# Reshaping a nanobody against a FeoA domain-containing protein

The surface this nanobody covers is mostly beta strand, bordered by loops and short helical stretches, with small hydrophobic patches among acidic and basic side chains. It belongs to the FeoA domain-containing protein of Thermodesulforhabdus norvegica. All structures and shifts in binding described here are computed, not measured.

Target sequence: MLMKDDNPKCGLFYESRGGSTSGREEVIPLSETKPGDQVRLVRLDGGRLMCARLAHMGLYPGVQVTVVSGGRGAPVIVRKGHSTISIGRGMSRKILVQKLNPS

Starting nanobody: QVQLQESGGGLVQAGGSLRLSCKASGITVSNNTMTWYRQAPGKERELVALISTRGREYTVDSVKGRFTISRDNVQNTVYLEMNNLKPEDTAVYYCNALNARTFADYWGQGTQVTVSS

In silico complex, binder last:
Amino acid sequence: MLMKDDNPKCGLFYESRGGSTSGREEVIPLSETKPGDQVRLVRLDGGRLMCARLAHMGLYPGVQVTVVSGGRGAPVIVRKGHSTISIGRGMSRKILVQKLNPS
Amino acid sequence: QVQLQESGGGLVQAGGSLRLSCKASGITVSNNTMTWYRQAPGKERELVALISTRGREYTVDSVKGRFTISRDNVQNTVYLEMNNLKPEDTAVYYCNALNARTFADYWGQGTQVTVSS
Repeated sequence: MLMKDDNPKCGLFYESRGGSTSGREEVIPLSETKPGDQVRLVRLDGGRLMCARLAHMGLYPGVQVTVVSGGRGAPVIVRKGHSTISIGRGMSRKILVQKLNPS
Repeated sequence: QVQLQESGGGLVQAGGSLRLSCKASGITVSNNTMTWYRQAPGKERELVALISTRGREYTVDSVKGRFTISRDNVQNTVYLEMNNLKPEDTAVYYCNALNARTFADYWGQGTQVTVSS
């Protein structure tokens, strides 16, 4: 596997085993999701500090969340289990997610 | 082996246009999320435009209406059409491919865009 060594994303470790990607292979910025979307985080395009802060909130590649609200310049609110997390507009543009639900 | 080759950069006056190309080999552009990033001196690399495997196009607000991403599956090439260029668009532009199944990603070497006032 060839990895770019000088990019803005955090260290990337990914796993596609048993993948639930069949038929749902679209990856978009979190800022482009809609309420009700179920998504998996796939890449964080920020620096190490941003990624550490997201990881502290339990948000890192592989994590699944449901989008509760967001869009058009507003913060994106996601649900992870019983917790909700507000993600600012600028940061949500730097989080790439895979849509998991069939719509 | 995967290669992404950017081209089409250069020096242009403010208000001008450029079309960047990213020719891929070793992957199929329609099986990847294809993204243009840019990095200006002293700034973090930032996403500019993205086209998903399903053809959904996204551009950031700062370039919305001026930049358009597109894909040619026959030529295995992704484009960034840049119109009404501004000095703040000056940066090295990078093509990125993210495999939608495995999440492996690949980067091009970049092409310089310089917009003079």

Numbering runs sequentially along each chain rather than following an antibody scheme. Every change is made in the binder, and each design is compared with its parent, the best design up to that point.

## 1. p.Phe103Met

Engineered into the parent, p.Phe103Met is predicted to preserve binding. In CDR3, Phe103 rests against target Tyr14, Val42 and Gln98. Methionine keeps the first two and trades Gln98 for Leu12, suggesting that this patch does not require an aromatic ring. The parent stays as it is.

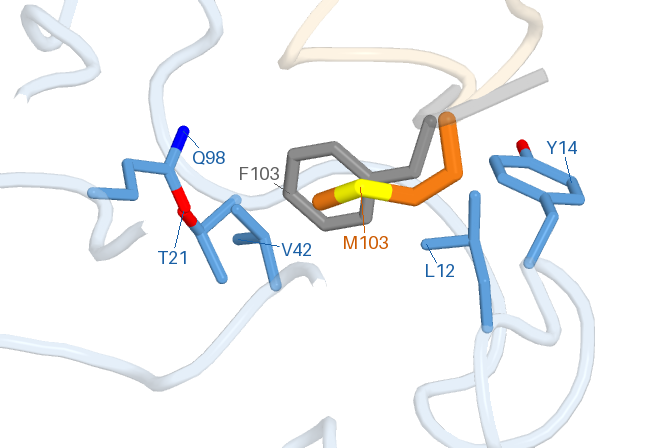
Close-up of p.Phe103Met near target Leu12, Tyr14, Val42 and Gln98, with the old side chain gray, the new one orange and target residues blue. Throughout, dashed lines are the polar contacts of just the one model drawn; some don't hold up in repeat predictions, and the text doesn't count them.

## 2. p.Leu50Tyr

For the binder carrying p.Leu50Tyr, modelled association is strongly disfavored relative to the parent. Leu50 in CDR2 lies against target Pro29. A tyrosine ring may be too bulky there, but the variant yields no reliable complex in which to check. Leucine stays.

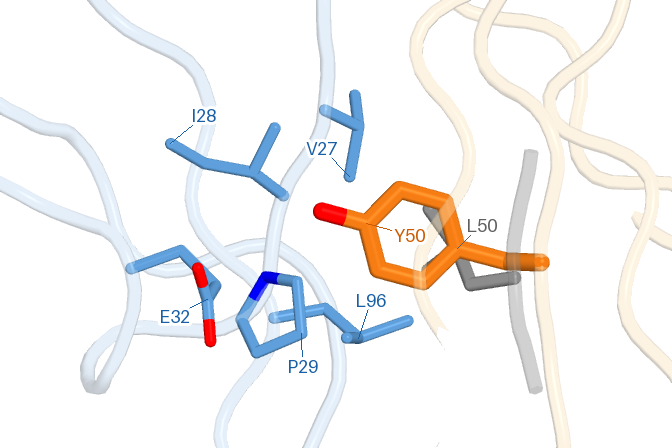
The p.Leu50Tyr change beside target Val27, Ile28 and Pro29.

## 3. p.Tyr58Met

The predicted effect of p.Tyr58Met on binding is neutral. Tyr58 in CDR2 covers target Pro29 and Glu32, and methionine covers both while also reaching Ile28. A flexible nonpolar chain apparently can stand in for the ring, but the change is not kept.

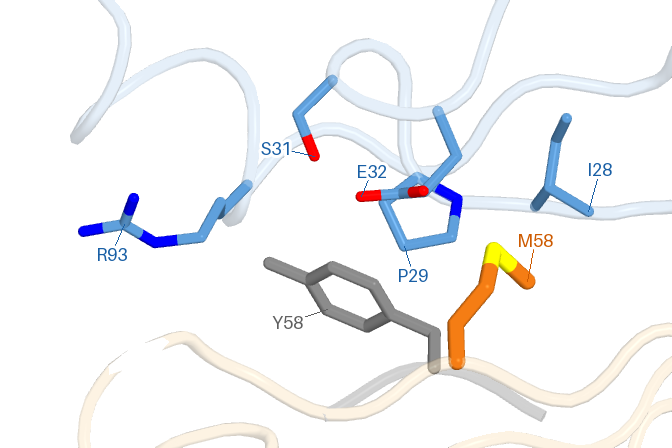
The p.Tyr58Met change near target Ile28, Pro29 and Glu32.

## 4. p.Ala100Gly

With p.Ala100Gly applied, binding is expected to be maintained. Removing this CDR3 methyl group gives up contact with target Glu25, while a backbone hydrogen bond to target Gln98 appears. The two may offset each other, and alanine remains.

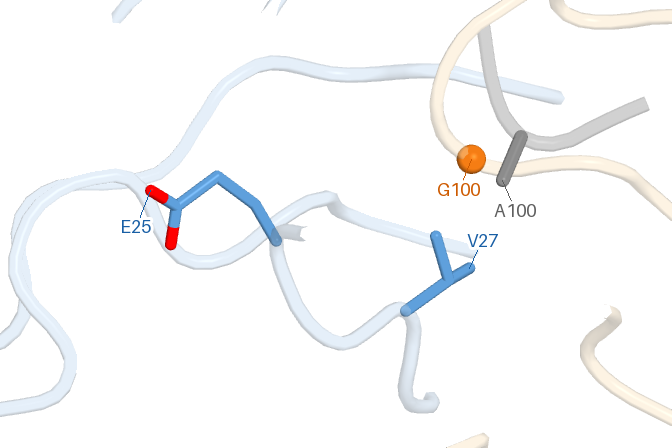
The p.Ala100Gly change beside target Glu25 and Val27.

## 5. p.Phe103Leu

Per the model, p.Phe103Leu probably enhances recognition of the target. Leucine holds on to target Tyr14 and Val42 but drops the ring's contact with Gln98, which now forms a backbone hydrogen bond with binder Ala100. In CDR2, Arg56 gains contact with target Ile28 and a hydrogen bond to the Glu32 backbone.

The smaller, branched side chain may let the surrounding loops settle better. This design becomes the parent.

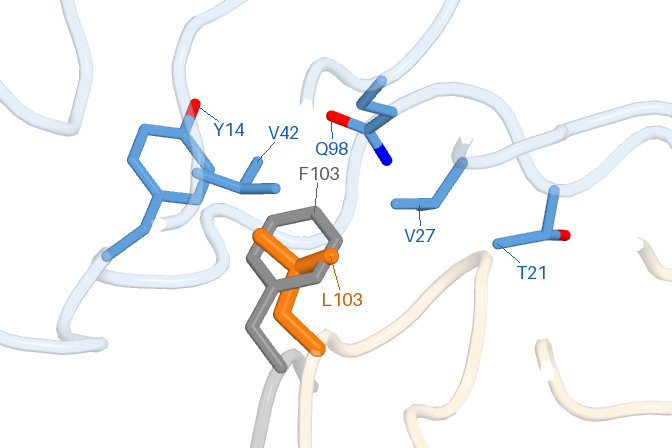
The p.Phe103Leu change among target Tyr14, Val42 and Gln98.

## 6. p.Thr33Ile, p.Arg56Asn and p.Leu103Tyr

Introduced together, p.Thr33Ile, p.Arg56Asn and p.Leu103Tyr are predicted to loosen binding greatly. In the parent, Thr33 in CDR1 hydrogen-bonds to the backbone of target Val27, Arg56 forms a salt bridge with target Glu26, and Leu103 sits on target Tyr14 and Val42.

The changes remove a hydroxyl, remove a charge and restore a large ring. With no dependable structure, the blame cannot be divided among them. None is kept.

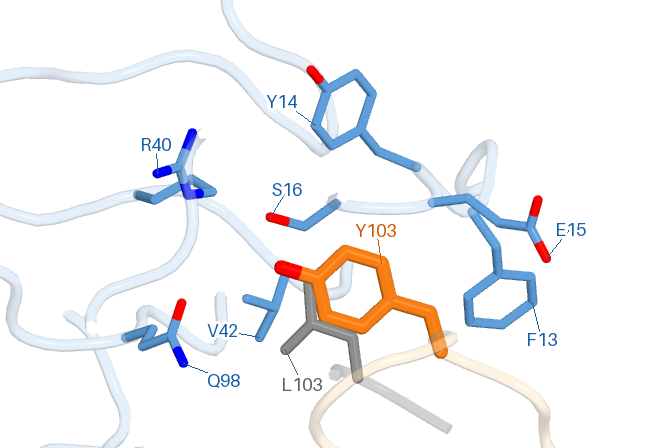
The p.Leu103Tyr change near target Tyr14, Arg40, Val42 and Gln98.

## 7. p.Leu103Tyr

For the binder carrying p.Leu103Tyr alone, computed association is disfavored. Tyrosine retains leucine's contacts with target Tyr14 and Val42 and adds hydrogen bonds to Arg40 and Gln98. However, binder Thr33 and Leu98 both lose their hold on target Val27. The ring seems to gain local bonds at the expense of fit elsewhere, so Leu103 stays.

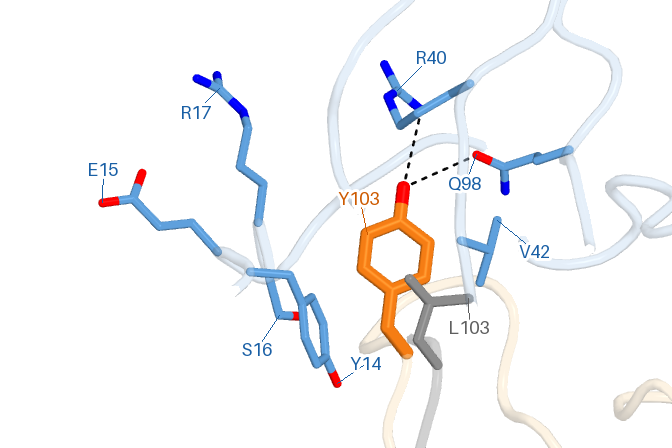
The p.Leu103Tyr change with target Tyr14, Arg17, Arg40, Val42 and Gln98.

## 8. p.Thr33Ser, p.Glu57Ile and p.Asp105Glu

The combined effect of p.Thr33Ser, p.Glu57Ile and p.Asp105Glu on predicted binding is favorable. Ser33 keeps the hydrogen bond to the backbone of target Val27 and now also nestles against that residue. In CDR3, the longer Glu105 preserves the salt bridge to target Arg43 but loses aspartate's contact with Leu12. Position 57 in CDR2 has no lasting target contact either way.

Elsewhere, binder Leu50 gains target Ile28, while target Arg43 loses its hydrogen bond with binder Asn96 and has the like-charged binder Arg45 nearby. These mixed contacts single out no one change, and all three pass into the new parent.

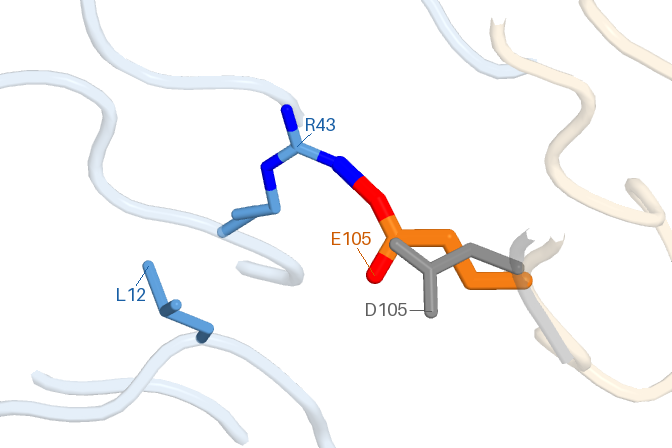
The p.Asp105Glu change beside target Leu12 and Arg43.

## 9. p.Asn31Asp, p.Ser52Leu and p.Tyr58Val

With p.Asn31Asp, p.Ser52Leu and p.Tyr58Val applied, binding is expected to fall sharply. In the parent, Asn31 in CDR1 makes no consistent target contact, Ser52 in CDR2 hydrogen-bonds to target Glu26, and Tyr58 covers target Pro29 and Glu32.

Leucine cannot supply serine's bond, and valine may be too short to replace the ring. These are only guesses, since the variant cannot be placed on the target with confidence. The parent stands.

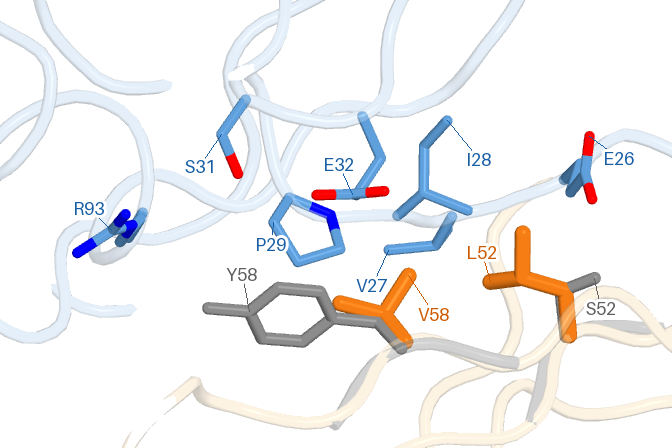
The p.Tyr58Val and p.Ser52Leu changes, laid onto the parent's pose, near target Glu26, Pro29 and Glu32.

## 10. p.Thr102Ser

Per the model, p.Thr102Ser probably leaves recognition intact. Thr102 in CDR3 only grazes target Ser16, and serine brushes Glu15 and Ser16 just as lightly. Threonine's methyl group appears to matter little, and the parent is unchanged.

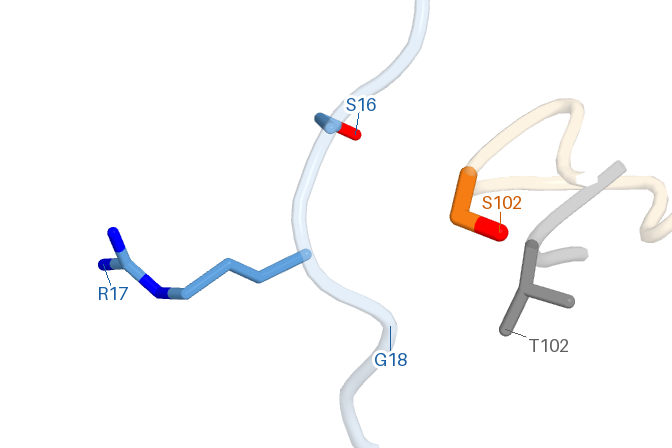
The p.Thr102Ser change beside target Ser16, Arg17 and Gly18.

## 11. p.Thr53Asn

Engineered into the parent, p.Thr53Asn is predicted to tighten binding. Both residues hydrogen-bond from CDR2 to the backbone of target Glu25, so the local contact does not explain the gain.

The differences lie mostly in CDR3. Binder Leu98 and Glu105 pick up target Phe13, and Leu103 reaches target Ser16, while Leu98 leaves target Val27 and Ala100 leaves target Glu25. Asparagine may hold the same bond with the binder seated a little differently. This design is the new parent.

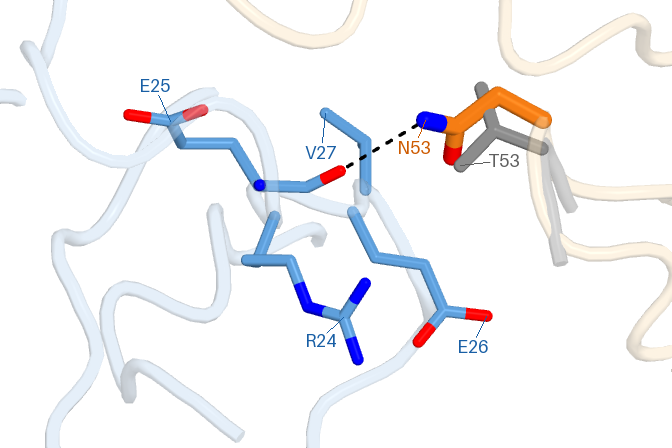
The p.Thr53Asn change along target Arg24, Glu25, Glu26 and Val27.

## 12. p.Leu103Ile

For the binder carrying p.Leu103Ile, modelled association is on par with the parent. Isoleucine shares leucine's current contacts with target Tyr14, Val42 and Gln98, and swaps Ser16 for Leu12. The patch seems to accept either branched aliphatic shape. Leucine is retained.

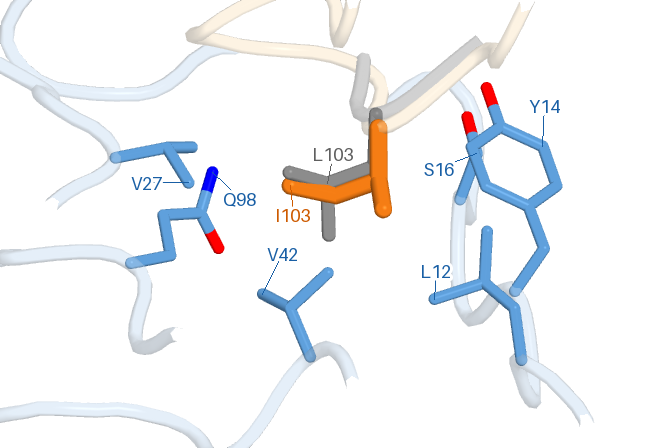
The p.Leu103Ile change among target Leu12, Tyr14, Val42 and Gln98.

## 13. p.Ser52Ala

The computed effect of p.Ser52Ala on binding is detrimental. Alanine still touches target Glu26 but cannot hydrogen-bond to it as serine does. Because only a hydroxyl is removed, this is fairly clean evidence that the bond contributes. Ser52 stays.

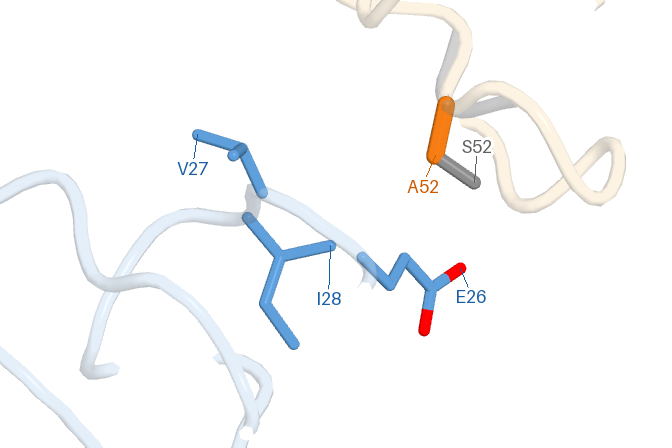
The p.Ser52Ala change beside target Glu26, Val27 and Ile28.

## 14. p.Arg101Gln

With p.Arg101Gln applied, predicted binding is maintained. This CDR3 position hydrogen-bonds to target Gln98 through its backbone, which glutamine also does while touching target Gly23. The positive charge looks dispensable, though the change is not adopted.

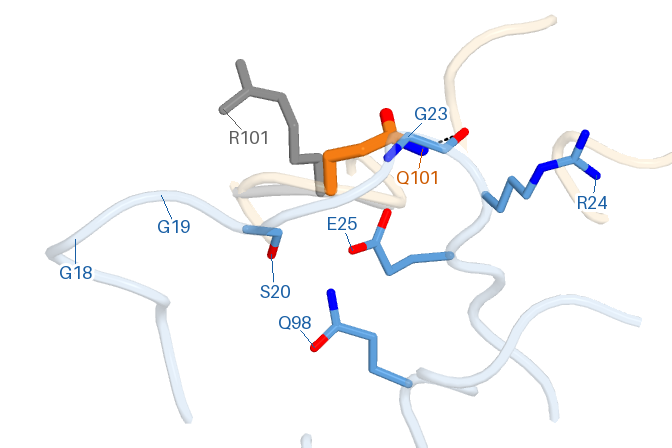
The p.Arg101Gln change near target Gly23, Glu25 and Gln98.

## 15. p.Arg56Ile

Per the model, p.Arg56Ile probably impairs recognition. Isoleucine lies against target Glu26 and Ile28 but loses arginine's salt bridge to Glu26. That ion pair seems to outweigh any repulsion between arginine and nearby target Lys99. Arg56 stays.

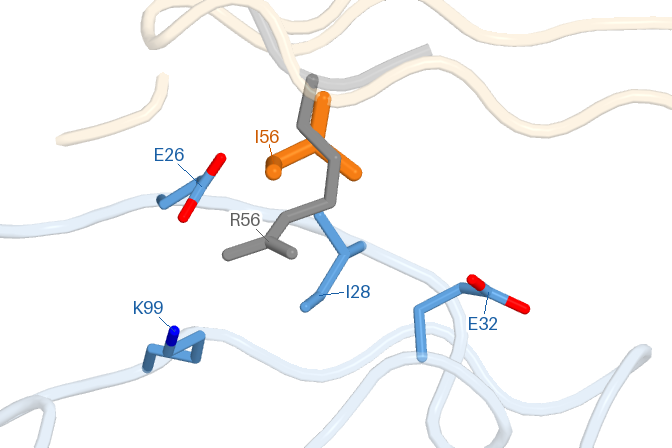
The p.Arg56Ile change among target Glu26, Ile28, Glu32 and Lys99.

## 16. p.Thr102Lys

Built into the parent, p.Thr102Lys is predicted to loosen binding substantially. Threonine skims target Ser16 and lysine skims Glu15, so the direct contacts say little. The neighbors are more telling: binder Arg101 loses its backbone bond to target Gln98, Leu103 loses target Ser16 and Gln98, and Ala100 and Arg101 gain contact with target Glu25.

Since serine is tolerated here, the long, charged lysine may be shifting CDR3 into a poorer arrangement. Threonine remains.

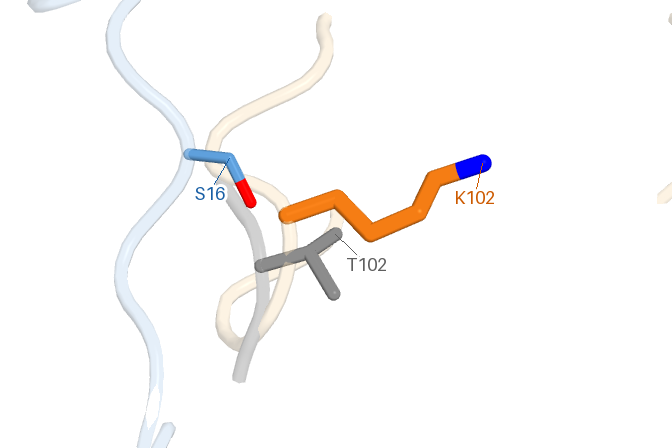
The p.Thr102Lys change beside target Ser16.

## 17. p.Asn53Ser, p.Tyr58Leu and p.Arg101Gln

For the binder carrying p.Asn53Ser, p.Tyr58Leu and p.Arg101Gln, computed association is strongly disfavored. The shorter Ser53 loses the hydrogen bond to the backbone of target Glu25, while Leu58 still covers target Pro29 and Glu32. Gln101 loses the backbone bond to target Gln98 that it keeps as a lone change.

The missing bonds are plausible causes, although neither CDR2 change is tested alone. The parent is kept.

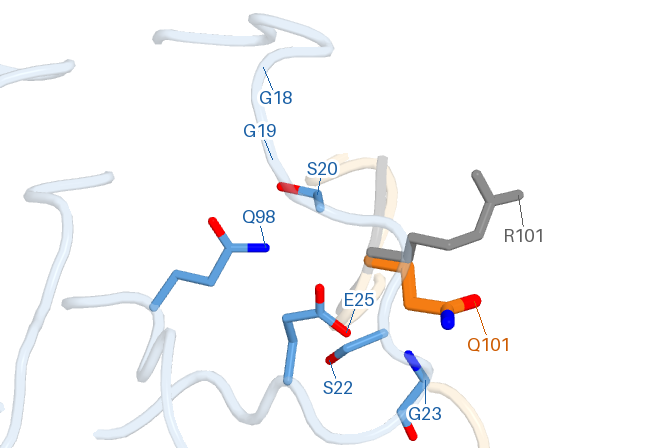
The p.Arg101Gln change near target Ser20, Ser22, Gly23, Glu25 and Gln98.

## 18. p.Thr28Leu, p.Asn53Ser and p.Tyr58Lys

The predicted effect of p.Thr28Leu, p.Asn53Ser and p.Tyr58Lys on binding is severely detrimental. Position 28 in CDR1 has no stable target contact before or after. Lys58 keeps tyrosine's contacts and adds a salt bridge to target Glu32, but Ser53 again misses the bond to the backbone of target Glu25.

Sharing p.Asn53Ser with the previous design makes that change a suspect, without proving it responsible. None of the three is carried forward.

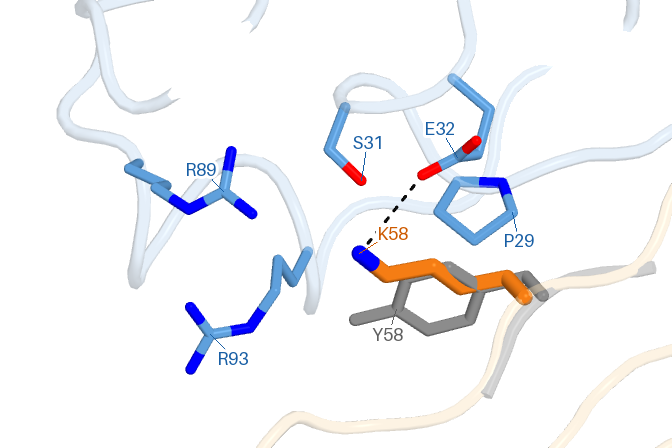
The p.Tyr58Lys change near target Pro29, Glu32 and Arg93.

## 19. p.Arg101Ala

With p.Arg101Ala applied, binding is expected to hold steady. Alanine keeps the backbone hydrogen bond to target Gln98 and touches Thr21, again suggesting that this position works mainly through its main chain. The parent keeps arginine.

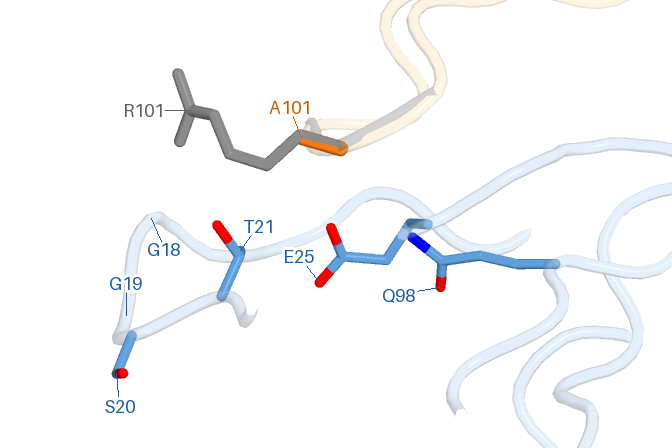
The p.Arg101Ala change near target Thr21, Glu25 and Gln98.

## The best design and what the target wants

The best overall is design 11, which carries p.Thr33Ser, p.Thr53Asn, p.Glu57Ile, p.Phe103Leu and p.Asp105Glu. It is predicted to bind far better than the starting nanobody, and its interface is modelled with confidence.

Final sequence: QVQLQESGGGLVQAGGSLRLSCKASGITVSNNSMTWYRQAPGKERELVALISNRGRIYTVDSVKGRFTISRDNVQNTVYLEMNNLKPEDTAVYYCNALNARTLAEYWGQGTQVTVSS

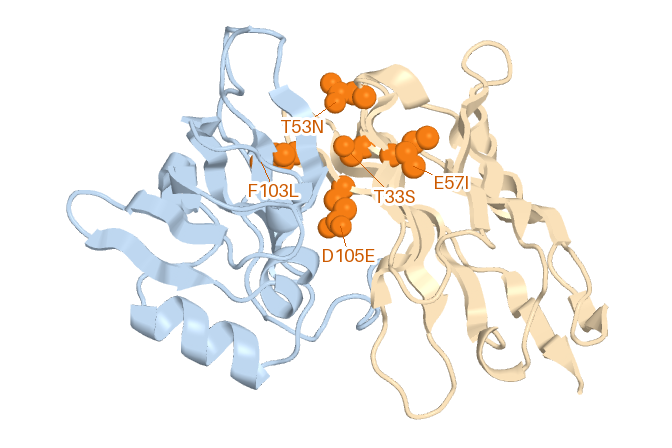
The whole final complex, with the target pale blue, the binder pale orange and side chains that differ from the start as orange spheres.

Along the target strand from Glu25 to Val27, the predictions favor well-placed polar groups. Binder Asn53 and Ser33 hydrogen-bond to its backbone, while target Glu26 takes both the hydroxyl of Ser52 and the positive charge of Arg56. Next door, target Pro29 and Glu32 accept tyrosine or methionine at binder position 58.

On target Tyr14 and Val42, the predictions favor leucine or isoleucine at binder position 103 over aromatic rings. Binder positions 100 and 101 bond to target Gln98 through the backbone and tolerate smaller side chains. An acid at binder position 105 pairs with target Arg43, and framework Tyr37, never varied here, hydrogen-bonds to target Arg43 and Asp45.

The predictions argue against tyrosine at binder position 50 or 103, lysine in place of a small residue at 102, and removing either polar interaction with target Glu26. Serine at binder position 53 is probably best avoided too. An added hydrogen bond or salt bridge does not ensure better predicted binding when bonds to the target's backbone are lost along the way.